# Walking through a minibinder interface with single-stranded DNA-binding protein

The starting design is a helical minibinder of 73 residues that lies across the strands and neighbouring loops of its target, single-stranded DNA-binding protein. All structures and binding effects here are computed estimates, not measurements.

Target sequence: MSVNKVILLGHVGKDTDVKCFDNGSSVASFSLATTEKGYTAQNGTQIPDRTEWHNIVCWKGLSKVAEQFVKKGTQIYIEGKIRTRSYDDQNGVKRYVVEVYADKLELLGKRDSDNQQSNQPPAYNAPSSDDMPADDLLF

Starting binder: GLFEEAMRLVGKAEKYEYDRYEAERAAERARRTGDERRFREIVRIFREADREKSALAFRYAMHELEEFAALAD

Backbone model:
Amino acid sequence: MSVNKVILLGHVGKDTDVKCFDNGSSVASFSLATTEKGYTAQNGTQIPDRTEWHNIVCWKGLSKVAEQFVKKGTQIYIEGKIRTRSYDDQNGVKRYVVEVYADKLELLGKRDSDNQQSNQPPAYNAPSSDDMPADDLLF
Amino acid sequence: GLFEEAMRLVGKAEKYEYDRYEAERAAERARRTGDERRFREIVRIFREADREKSALAFRYAMHELEEFAALAD
């Protein structure tokens, strides 16, 4: 028994590439950036942010979602599996391709667009409802 | 025939960032399923991808072929 599971939360690097076929099926791909925050090491050294790029492939139904909603800069949650392959390029150089086949996409960073309190009420004494923003606007 | 056309199309795999040997093996396994109707539909997808010279379309065609070929065993 084995597990091949990838979970990513990041930002899309450029607009989604999509191909639609005569039979109505489709495929989409995009790049996704994930960033590890920098920190101060034990010796005082500042360690910078580190960004990793992922190639995301969406098949069929998920490709339609990607086409419609995934644009450069979109914050997105991805579940999928990793696939690696190699080939020789036209110059005879061996290349490796690492792709994430998406099983699930969720658009993130949604705001409460109902204008309830998108302003910052400065000294609002609401019942202690939440110091945490509610995850309430669904797509 | 259908298989000869399939082998011609997957033989272009390296132009589309895909290993030619694995693509050809997948086509051979797909033939062994005996499901000629589905094989024909997959070849049609390859034809479309090659006509458009689209790496992403070829990638989808290979995905469909590999999923189908997996049924051979």
């Amino acid at each position: 028994m084995s597990v091949n599971k990838v979970i990513l939360l990041g930002h899309v690097g450029k607009d989604t590439d999509v191909k639609c076929f005569d039979n109505g099926s489709s495929v989409a791909s995009f790049s996704l950036a994930t960033t590890e925050k920098g920190y101060t090491a034990q010796n005082g050294t500042q360690i910078p942010d580190r960004t990793e790029w992922h190639n995301i492939v969406c098949w069929k139904g998920l490709s339609k979602v990607a086409e419609q909603f995934v644009k450069k800069g979109t914050q997105i949650y991805i579940e999928g599996k990793i696939r690696t392959r190699s080939y020789d390029d036209q110059n005879g150089v061996k290349r490796y391709v690492v792709e994430v086949y998406a099983d699930k996409l969720e658009l993130l960073g949604k705001r409460d667009s109902d204008n309830q309190q998108s302003n910052q009420p400065p000294a609002y004494n609401a019942p202690s409802s939440d110091d945490m923003p509610a995850d309430d606007l669904l797509f | 025939g259908l298989f000869e056309e399939a082998m011609r199309l997957v033989g272009k795999a390296e132009k589309y960032e895909y290993d030619r040997y694995e693509a050809e093996r997948a086509a051979e396994r797909a033939r062994r399923t005996g499901d000629e109707r589905r094989f024909r539909e997959i070849v049609r997808i390859f034809r479309e991808a090659d006509r458009e010279k689209s790496a992403l379309a070829f990638r989808y065609a290979m995905h469909e072929l590999e999923e189908f070929a997996a049924l051979a065993d």

Helix 4 supplies much of the interface. Its Leu56 rests on target Asp17, Val18, Lys19 and Val27, and its Ala57 on target Lys19 and Phe21. Binder Tyr60 lies among target Phe21, Val27, Trp59 and Lys60, hydrogen-bonding to Ser25. Binder His63 touches target Trp59, while binder Arg59 and Glu64 form salt bridges with target Glu99 and Lys60, respectively.

From helix 3, Ile45 and Glu48 also meet target Phe21. In a binder loop, Glu17 makes a backbone hydrogen bond to target Arg85.

Each step modifies the template, meaning the best design so far.

## Step 1

With Glu14Leu/Asp19Pro/Glu48Ile/Glu52Lys, the binder is predicted to bind far less strongly, so the template stands. The variant has no reliable placement on the target. Four acidic side chains disappear together, including binder Glu48, which hydrogen-bonds to the backbone of target Asp22. Isoleucine cannot supply that bond, one possible cause among several.

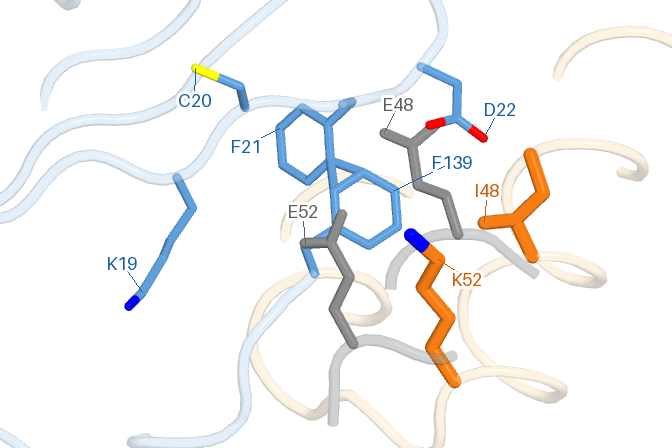
Glu48Ile and Glu52Lys near target Lys19, Phe21 and Asp22, with old side chains gray, new ones orange and target residues blue. Only one of the repeated predictions is pictured each time, with dashes for its possible hydrogen bonds; a bond that most other predictions lack is treated as absent in the text.

## Step 2

Predicted binding after Glu17Val/Tyr60Trp/His63Val is sharply reduced, and nothing is kept. No dependable pose emerges. Tryptophan may fit poorly where binder Tyr60 bonds to target Ser25, and valine may be too short to reach target Trp59 as binder His63 does.

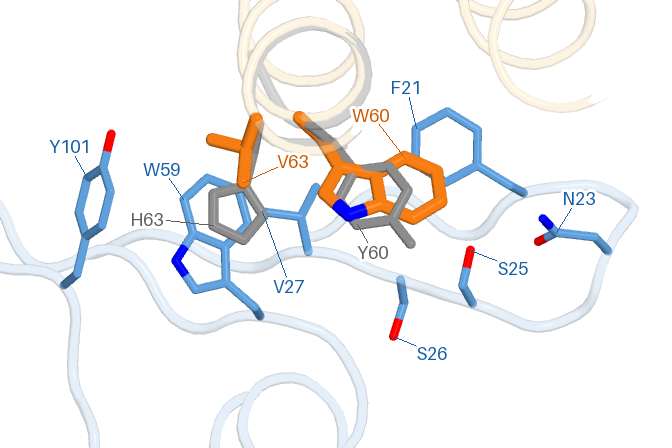
Tyr60Trp and His63Val, overlaid on the earlier pose, near target Phe21, Ser25 and Trp59.

## Step 3

The Glu14Tyr/Glu17Leu/Glu48Phe/Tyr60Val variant is expected to show much weaker binding than the template. Its position is uncertain, but the replacements remove the hydrogen-bonding groups of binder Glu48 and Tyr60, both neighbours of target Phe21. Extra hydrophobic side chains apparently do not compensate.

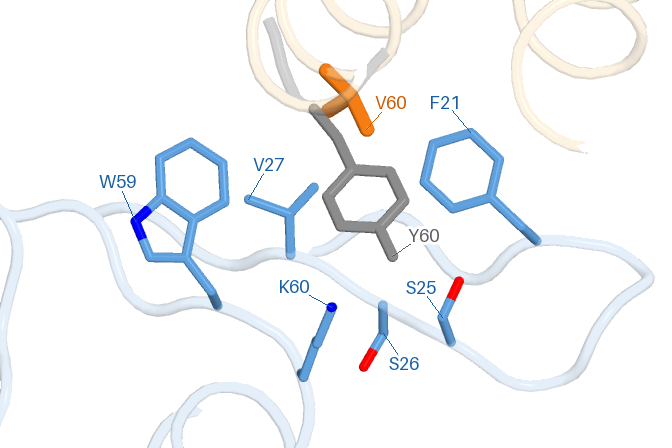
Tyr60Val, overlaid on the earlier pose, among target Phe21, Ser25, Val27 and Trp59.

## Step 4

The short version for Glu14His/Ala57Tyr/Arg59Phe/Glu64Tyr: far worse predicted binding. With no trustworthy complex, we can reason only from the template. The binder gives up the charges that pair with target Glu99 and Lys60, and a tyrosine at binder position 57 may crowd target Phe21.

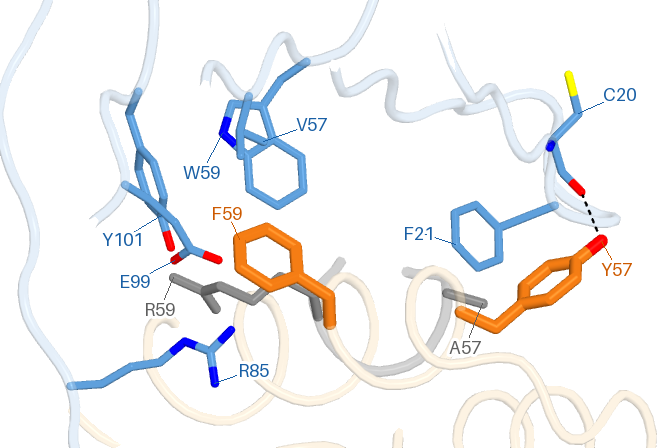
Arg59Phe and Ala57Tyr with target Phe21, Trp59, Glu99 and Tyr101.

## Step 5

All told, the Tyr21Asn/Ile45Phe variant is predicted to bind more strongly, and it becomes the template. Binder Ile45 touches only target Phe21, whereas Phe45 also reaches target Asn23 and Ser25. The broader ring plausibly covers this patch better. Binder position 21 makes no lasting contact before or after, although its contribution cannot be separated out.

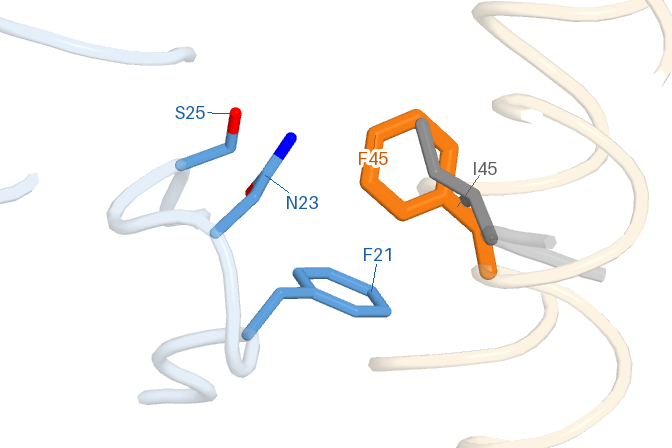
Ile45Phe beside target Phe21, Asn23 and Ser25.

## Step 6

Given Glu17Lys/Glu41Ser/Leu56Ile, the binder is expected to bind less strongly, so the step 5 template stays. Isoleucine branches nearer the backbone than leucine, and binder residue 56 trades target Lys19 for Ala28 and Ser29. Binder residue 41 loses its hydrogen bond to target Asn23, and binder Arg51 its salt bridge to target Asp22. Any of these could matter.

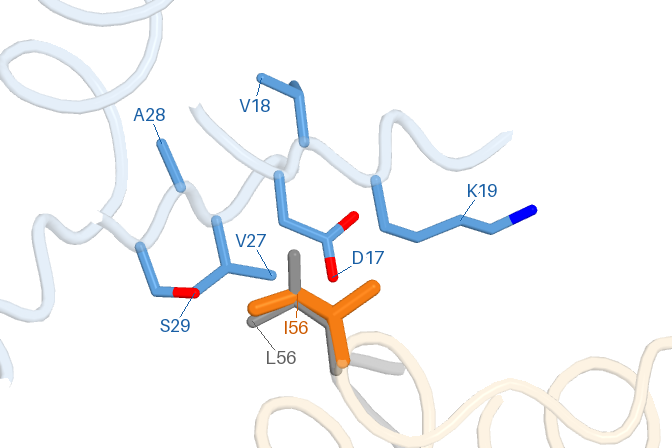
Leu56Ile with target Lys19, Val27, Ala28 and Ser29.

## Step 7

Computed binding after Glu14Arg/Tyr18Phe/Phe45Tyr is improved, and all three replacements enter the template. Binder Arg14 settles against target Asp88 and Asp89, where glutamate has no steady contact; a positive charge should suit that acidic pair. Binder Tyr45 keeps the ring contacts and adds hydrogen bonds to target Asn23 and Ser25. Binder residue 18 still rests on target Arg85. The credit may be shared.

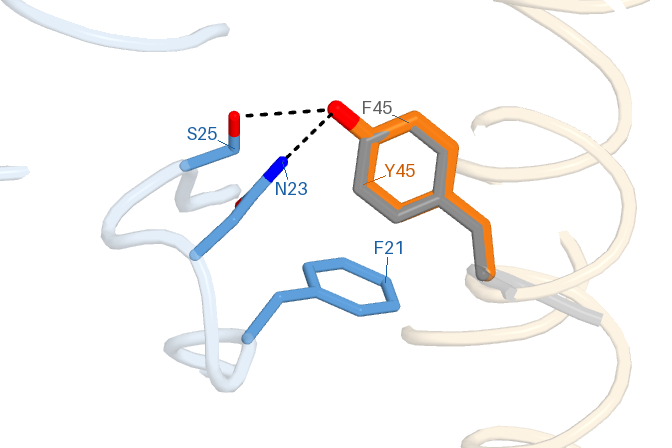
Phe45Tyr beside target Phe21, Asn23 and Ser25.

## Step 8

The Glu48Val/Ala57Asn variant is predicted to show far weaker binding than the template. It cannot be placed with confidence. Valine cannot reproduce binder Glu48's salt bridge to target Lys19 or its bond to the Asp22 backbone. Asparagine, meanwhile, may be too large or polar for binder Ala57's place against target Phe21.

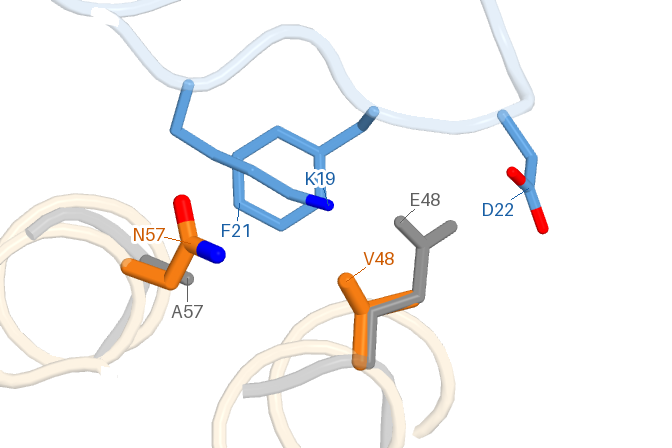
Glu48Val and Ala57Asn, overlaid on the earlier pose, near target Lys19, Phe21 and Asp22.

## Step 9

In brief, Phe18Tyr/Glu48Asp gives worse predicted binding and is dropped. Binder Asp48 keeps the salt bridge to target Lys19 but, being one carbon shorter, no longer reaches target Asp22. Binder Arg51 also loses its bridge to that aspartate. Since binder residue 18 still touches target Arg85, the likelier lesson is that reach matters alongside charge.

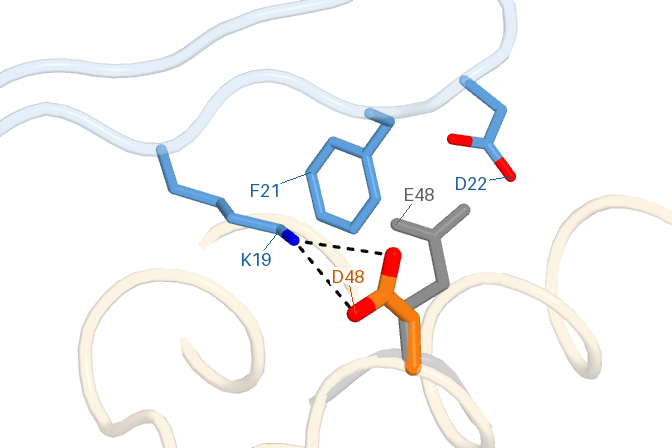
Glu48Asp with target Lys19, Phe21 and Asp22.

## Step 10

Overall, the Arg14Gly/Glu17His/Arg20Lys/Glu48Gln variant is modelled as binding more weakly, leaving the template unchanged. Binder Gly14 has no side chain to offer target Asp88 and Asp89. Binder Gln48 has glutamate's length without its charge: it loses the bridge to target Lys19 and bonds to the backbone of target Cys20 instead of Asp22. Either change could contribute.

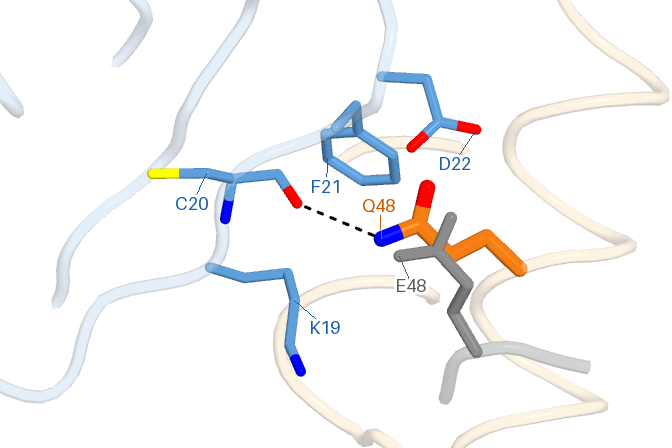
Glu48Gln with target Lys19, Cys20, Phe21 and Asp22.

## Step 11

If the binder takes Asp19Pro/Glu24Lys/Ala57Val/His63Tyr, it is predicted to bind much less strongly. Binder Val57 and Tyr63 keep their predecessors' partners, while binder Pro19 shifts from target Tyr87 to Ser86. Elsewhere, contacts with target Asn23 and Asp89 fall away. A stiffer loop or added bulk may disturb the fit, but the contacts do not fully explain so large a drop.

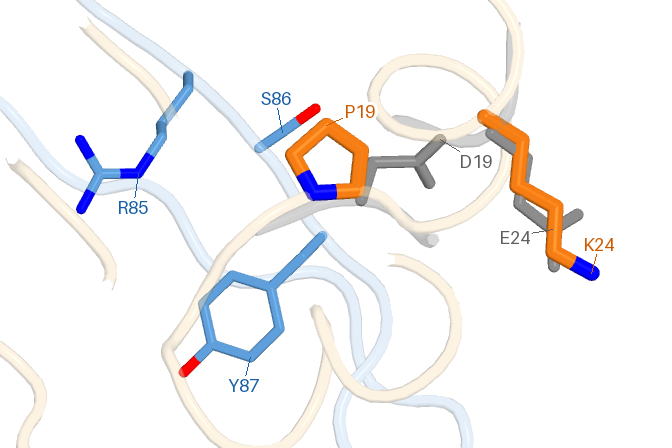
Asp19Pro and Glu24Lys, shown with target Arg85, Ser86 and Tyr87.

## Step 12

Expected binding after Phe18Asp/Glu41His/Tyr60Gln/Glu64Gln is greatly reduced. No convincing pose remains. The binder sheds the rings that cover target Arg85 and the patch around target Val27, along with the charge facing target Lys60. The damage is probably cumulative.

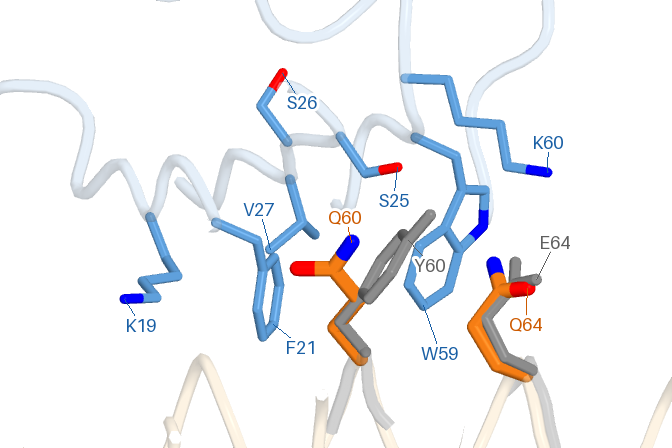
Tyr60Gln and Glu64Gln, overlaid on the earlier pose, near target Phe21, Val27, Trp59 and Lys60.

## Step 13

The Arg44Asn/Tyr45Phe/Ala55His/Arg59Leu variant is expected to show stronger binding than the template, and succeeds it. Binder Leu59 touches target Val57, Trp59 and Glu99, as arginine does. It forfeits the salt bridge to target Glu99 but removes a positive charge near target Arg85, and its hydrocarbon side chain may suit the valine and tryptophan.

Binder Phe45 keeps its packing without tyrosine's hydrogen bonds, so those appear dispensable. Binder positions 44 and 55 have no lasting contacts either way. No single replacement can claim the gain.

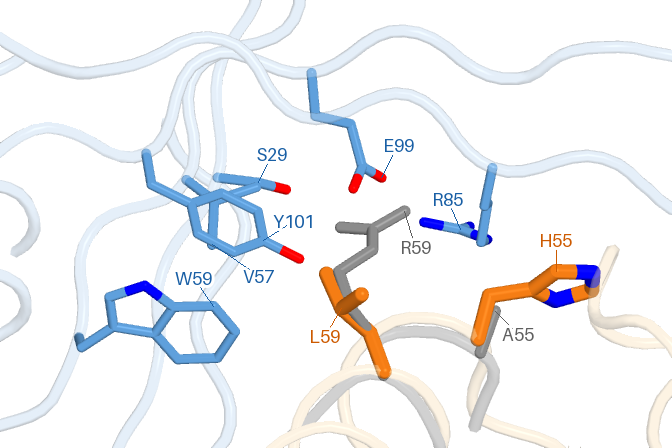
Arg59Leu and Ala55His with target Val57, Trp59, Arg85 and Glu99.

## Step 14

The short version for Asp19Tyr/Phe45Leu/Glu48Val/Leu59Ser: much worse computed binding, and the step 13 template stays. The variant's placement is unreliable. Serine probably covers little of target Val57 and Trp59, while helix 3 loses both its ring against target Phe21 and Glu48's polar bonds.

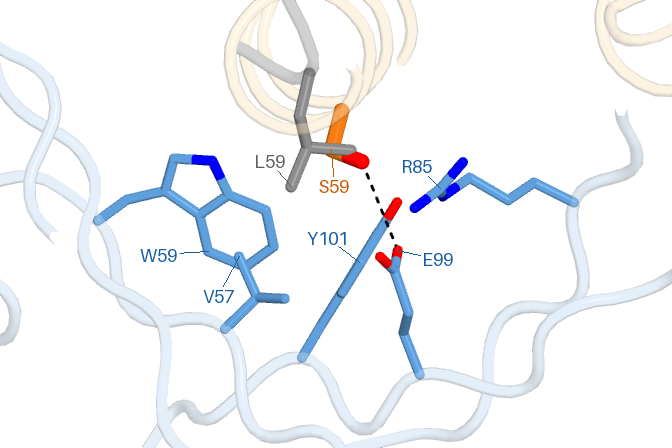
Leu59Ser near target Val57, Trp59 and Glu99.

## Step 15

All told, the Glu48Asp/Leu56Tyr/His63Arg variant is predicted to bind far more weakly. No credible complex is available to inspect. Binder Asp48 may again fall short of target Asp22, and tyrosine may be too bulky where binder Leu56 lies against the target's strands. Arginine also replaces a ring touching target Trp59.

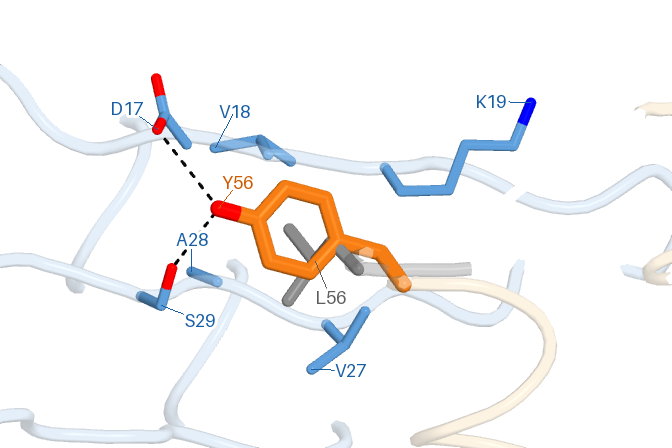
Leu56Tyr with target Asp17, Val18, Lys19 and Val27.

## Step 16

With Glu17Gln/Phe45Gln, the binder is expected to bind less strongly. Binder Gln17 retains the backbone bond to target Arg85 and the contact with Tyr87. Binder Gln45, however, touches only target Phe21, leaving Asn23 and Ser25. The missing ring is the likelier cause, in keeping with step 5.

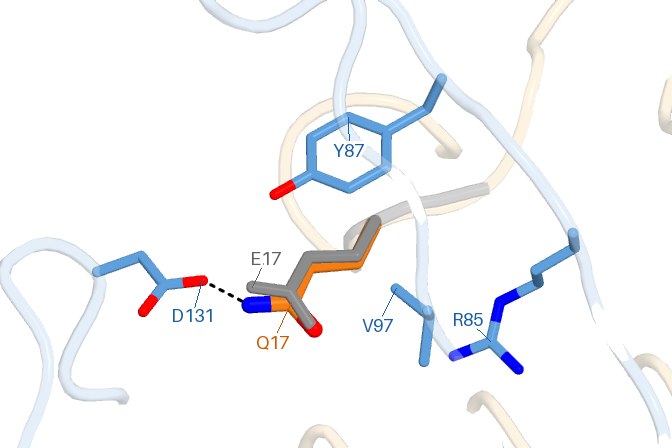
Glu17Gln near target Arg85, Tyr87 and Val97, with the old binder overlaid on the new pose.

## Step 17

Modelled binding after Arg14His/Tyr60Trp/His63Phe is severely reduced. Binder Trp60 keeps tyrosine's neighbours but loses the hydrogen bond to target Ser25, and binder His14 only grazes target Tyr87 and Asp88. Binder Phe63 still meets target Trp59, yet the salt bridge from binder Glu64 to target Lys60 breaks. Aromatic packing alone seems insufficient here.

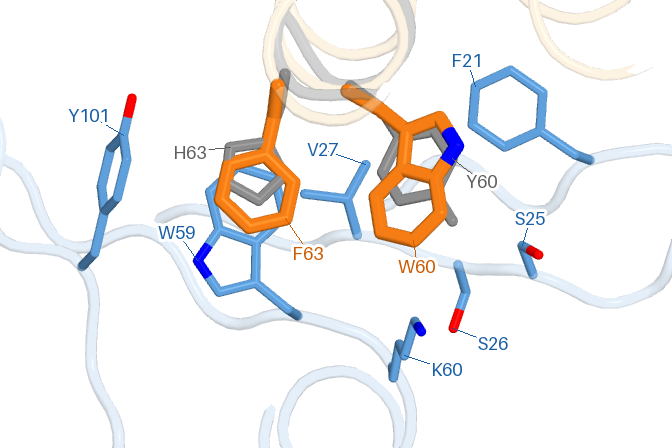
Tyr60Trp and His63Phe with target Phe21, Ser25, Trp59 and Lys60.

## Step 18

The Arg51Ile/Glu64Arg variant is predicted to show much weaker binding than the template. Its pose is unresolved. Removing binder Arg51 might ease repulsion from target Lys19, but binder Arg64 would put a positive charge beside target Lys60 in place of a salt bridge. That reversal is the more obvious suspect.

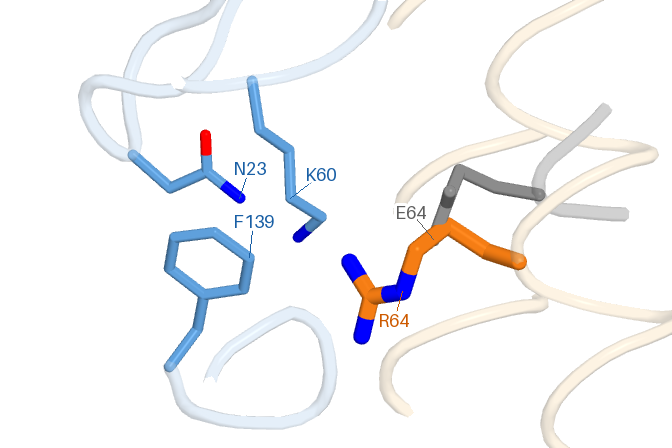
Glu64Arg with target Asn23 and Lys60.

## Step 19

In brief, Arg14Gly/Glu17Lys/Leu59Lys leaves predicted binding about the same, and the template stays. Binder Gly14 abandons target Asp88, Asp89 and Gln90, while binder Lys17 preserves the backbone bond to target Arg85. Binder Lys59 keeps leucine's contacts and restores a salt bridge to target Glu99, though it sits near the positive Arg85. Gains and losses may cancel, or each may be small.

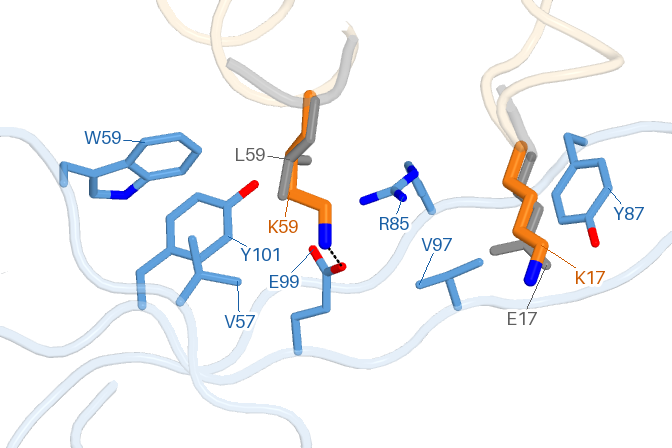
Leu59Lys and Glu17Lys with target Trp59, Arg85, Tyr87 and Glu99.

## The resulting design

The best design is the step 13 template, predicted to bind far better than the start. It carries Glu14Arg/Tyr18Phe/Tyr21Asn/Arg44Asn/Ile45Phe/Ala55His/Arg59Leu.

Final binder: GLFEEAMRLVGKARKYEFDRNEAERAAERARRTGDERRFREIVNFFREADREKSHLAFLYAMHELEEFAALAD

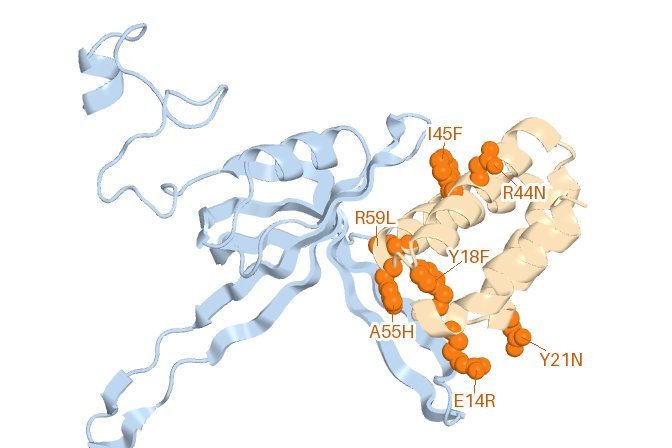
The final complex, with the target pale blue, the binder pale orange and side chains that differ from the start as orange spheres.

## What this target wants from a binder

Because replacements always come in groups, these preferences are inferences. The predictions favor surrounding target Phe21 with an aromatic ring at binder position 45, glutamate at 48, alanine at 57 and tyrosine at 60. That glutamate has both the charge for target Lys19 and the reach for the Asp22 backbone, and the tyrosine can bond to target Ser25.

Along helix 4, they favor binder Leu56 on the strands, His63 against target Trp59 and Glu64 opposite target Lys60. Binder position 59 seems to need an aliphatic stretch, as in leucine or lysine, against target Val57 and Trp59. At the edge, binder Arg14 suits target Asp88 and Asp89 without appearing essential, and binder position 17 keeps its backbone bond with several side chains.

The predictions argue against enlarging binder Ala57, reshaping Leu56, replacing Tyr60 or His63, dropping the ring at 45, shortening or neutralizing Glu48, and removing or reversing the charge of Glu64.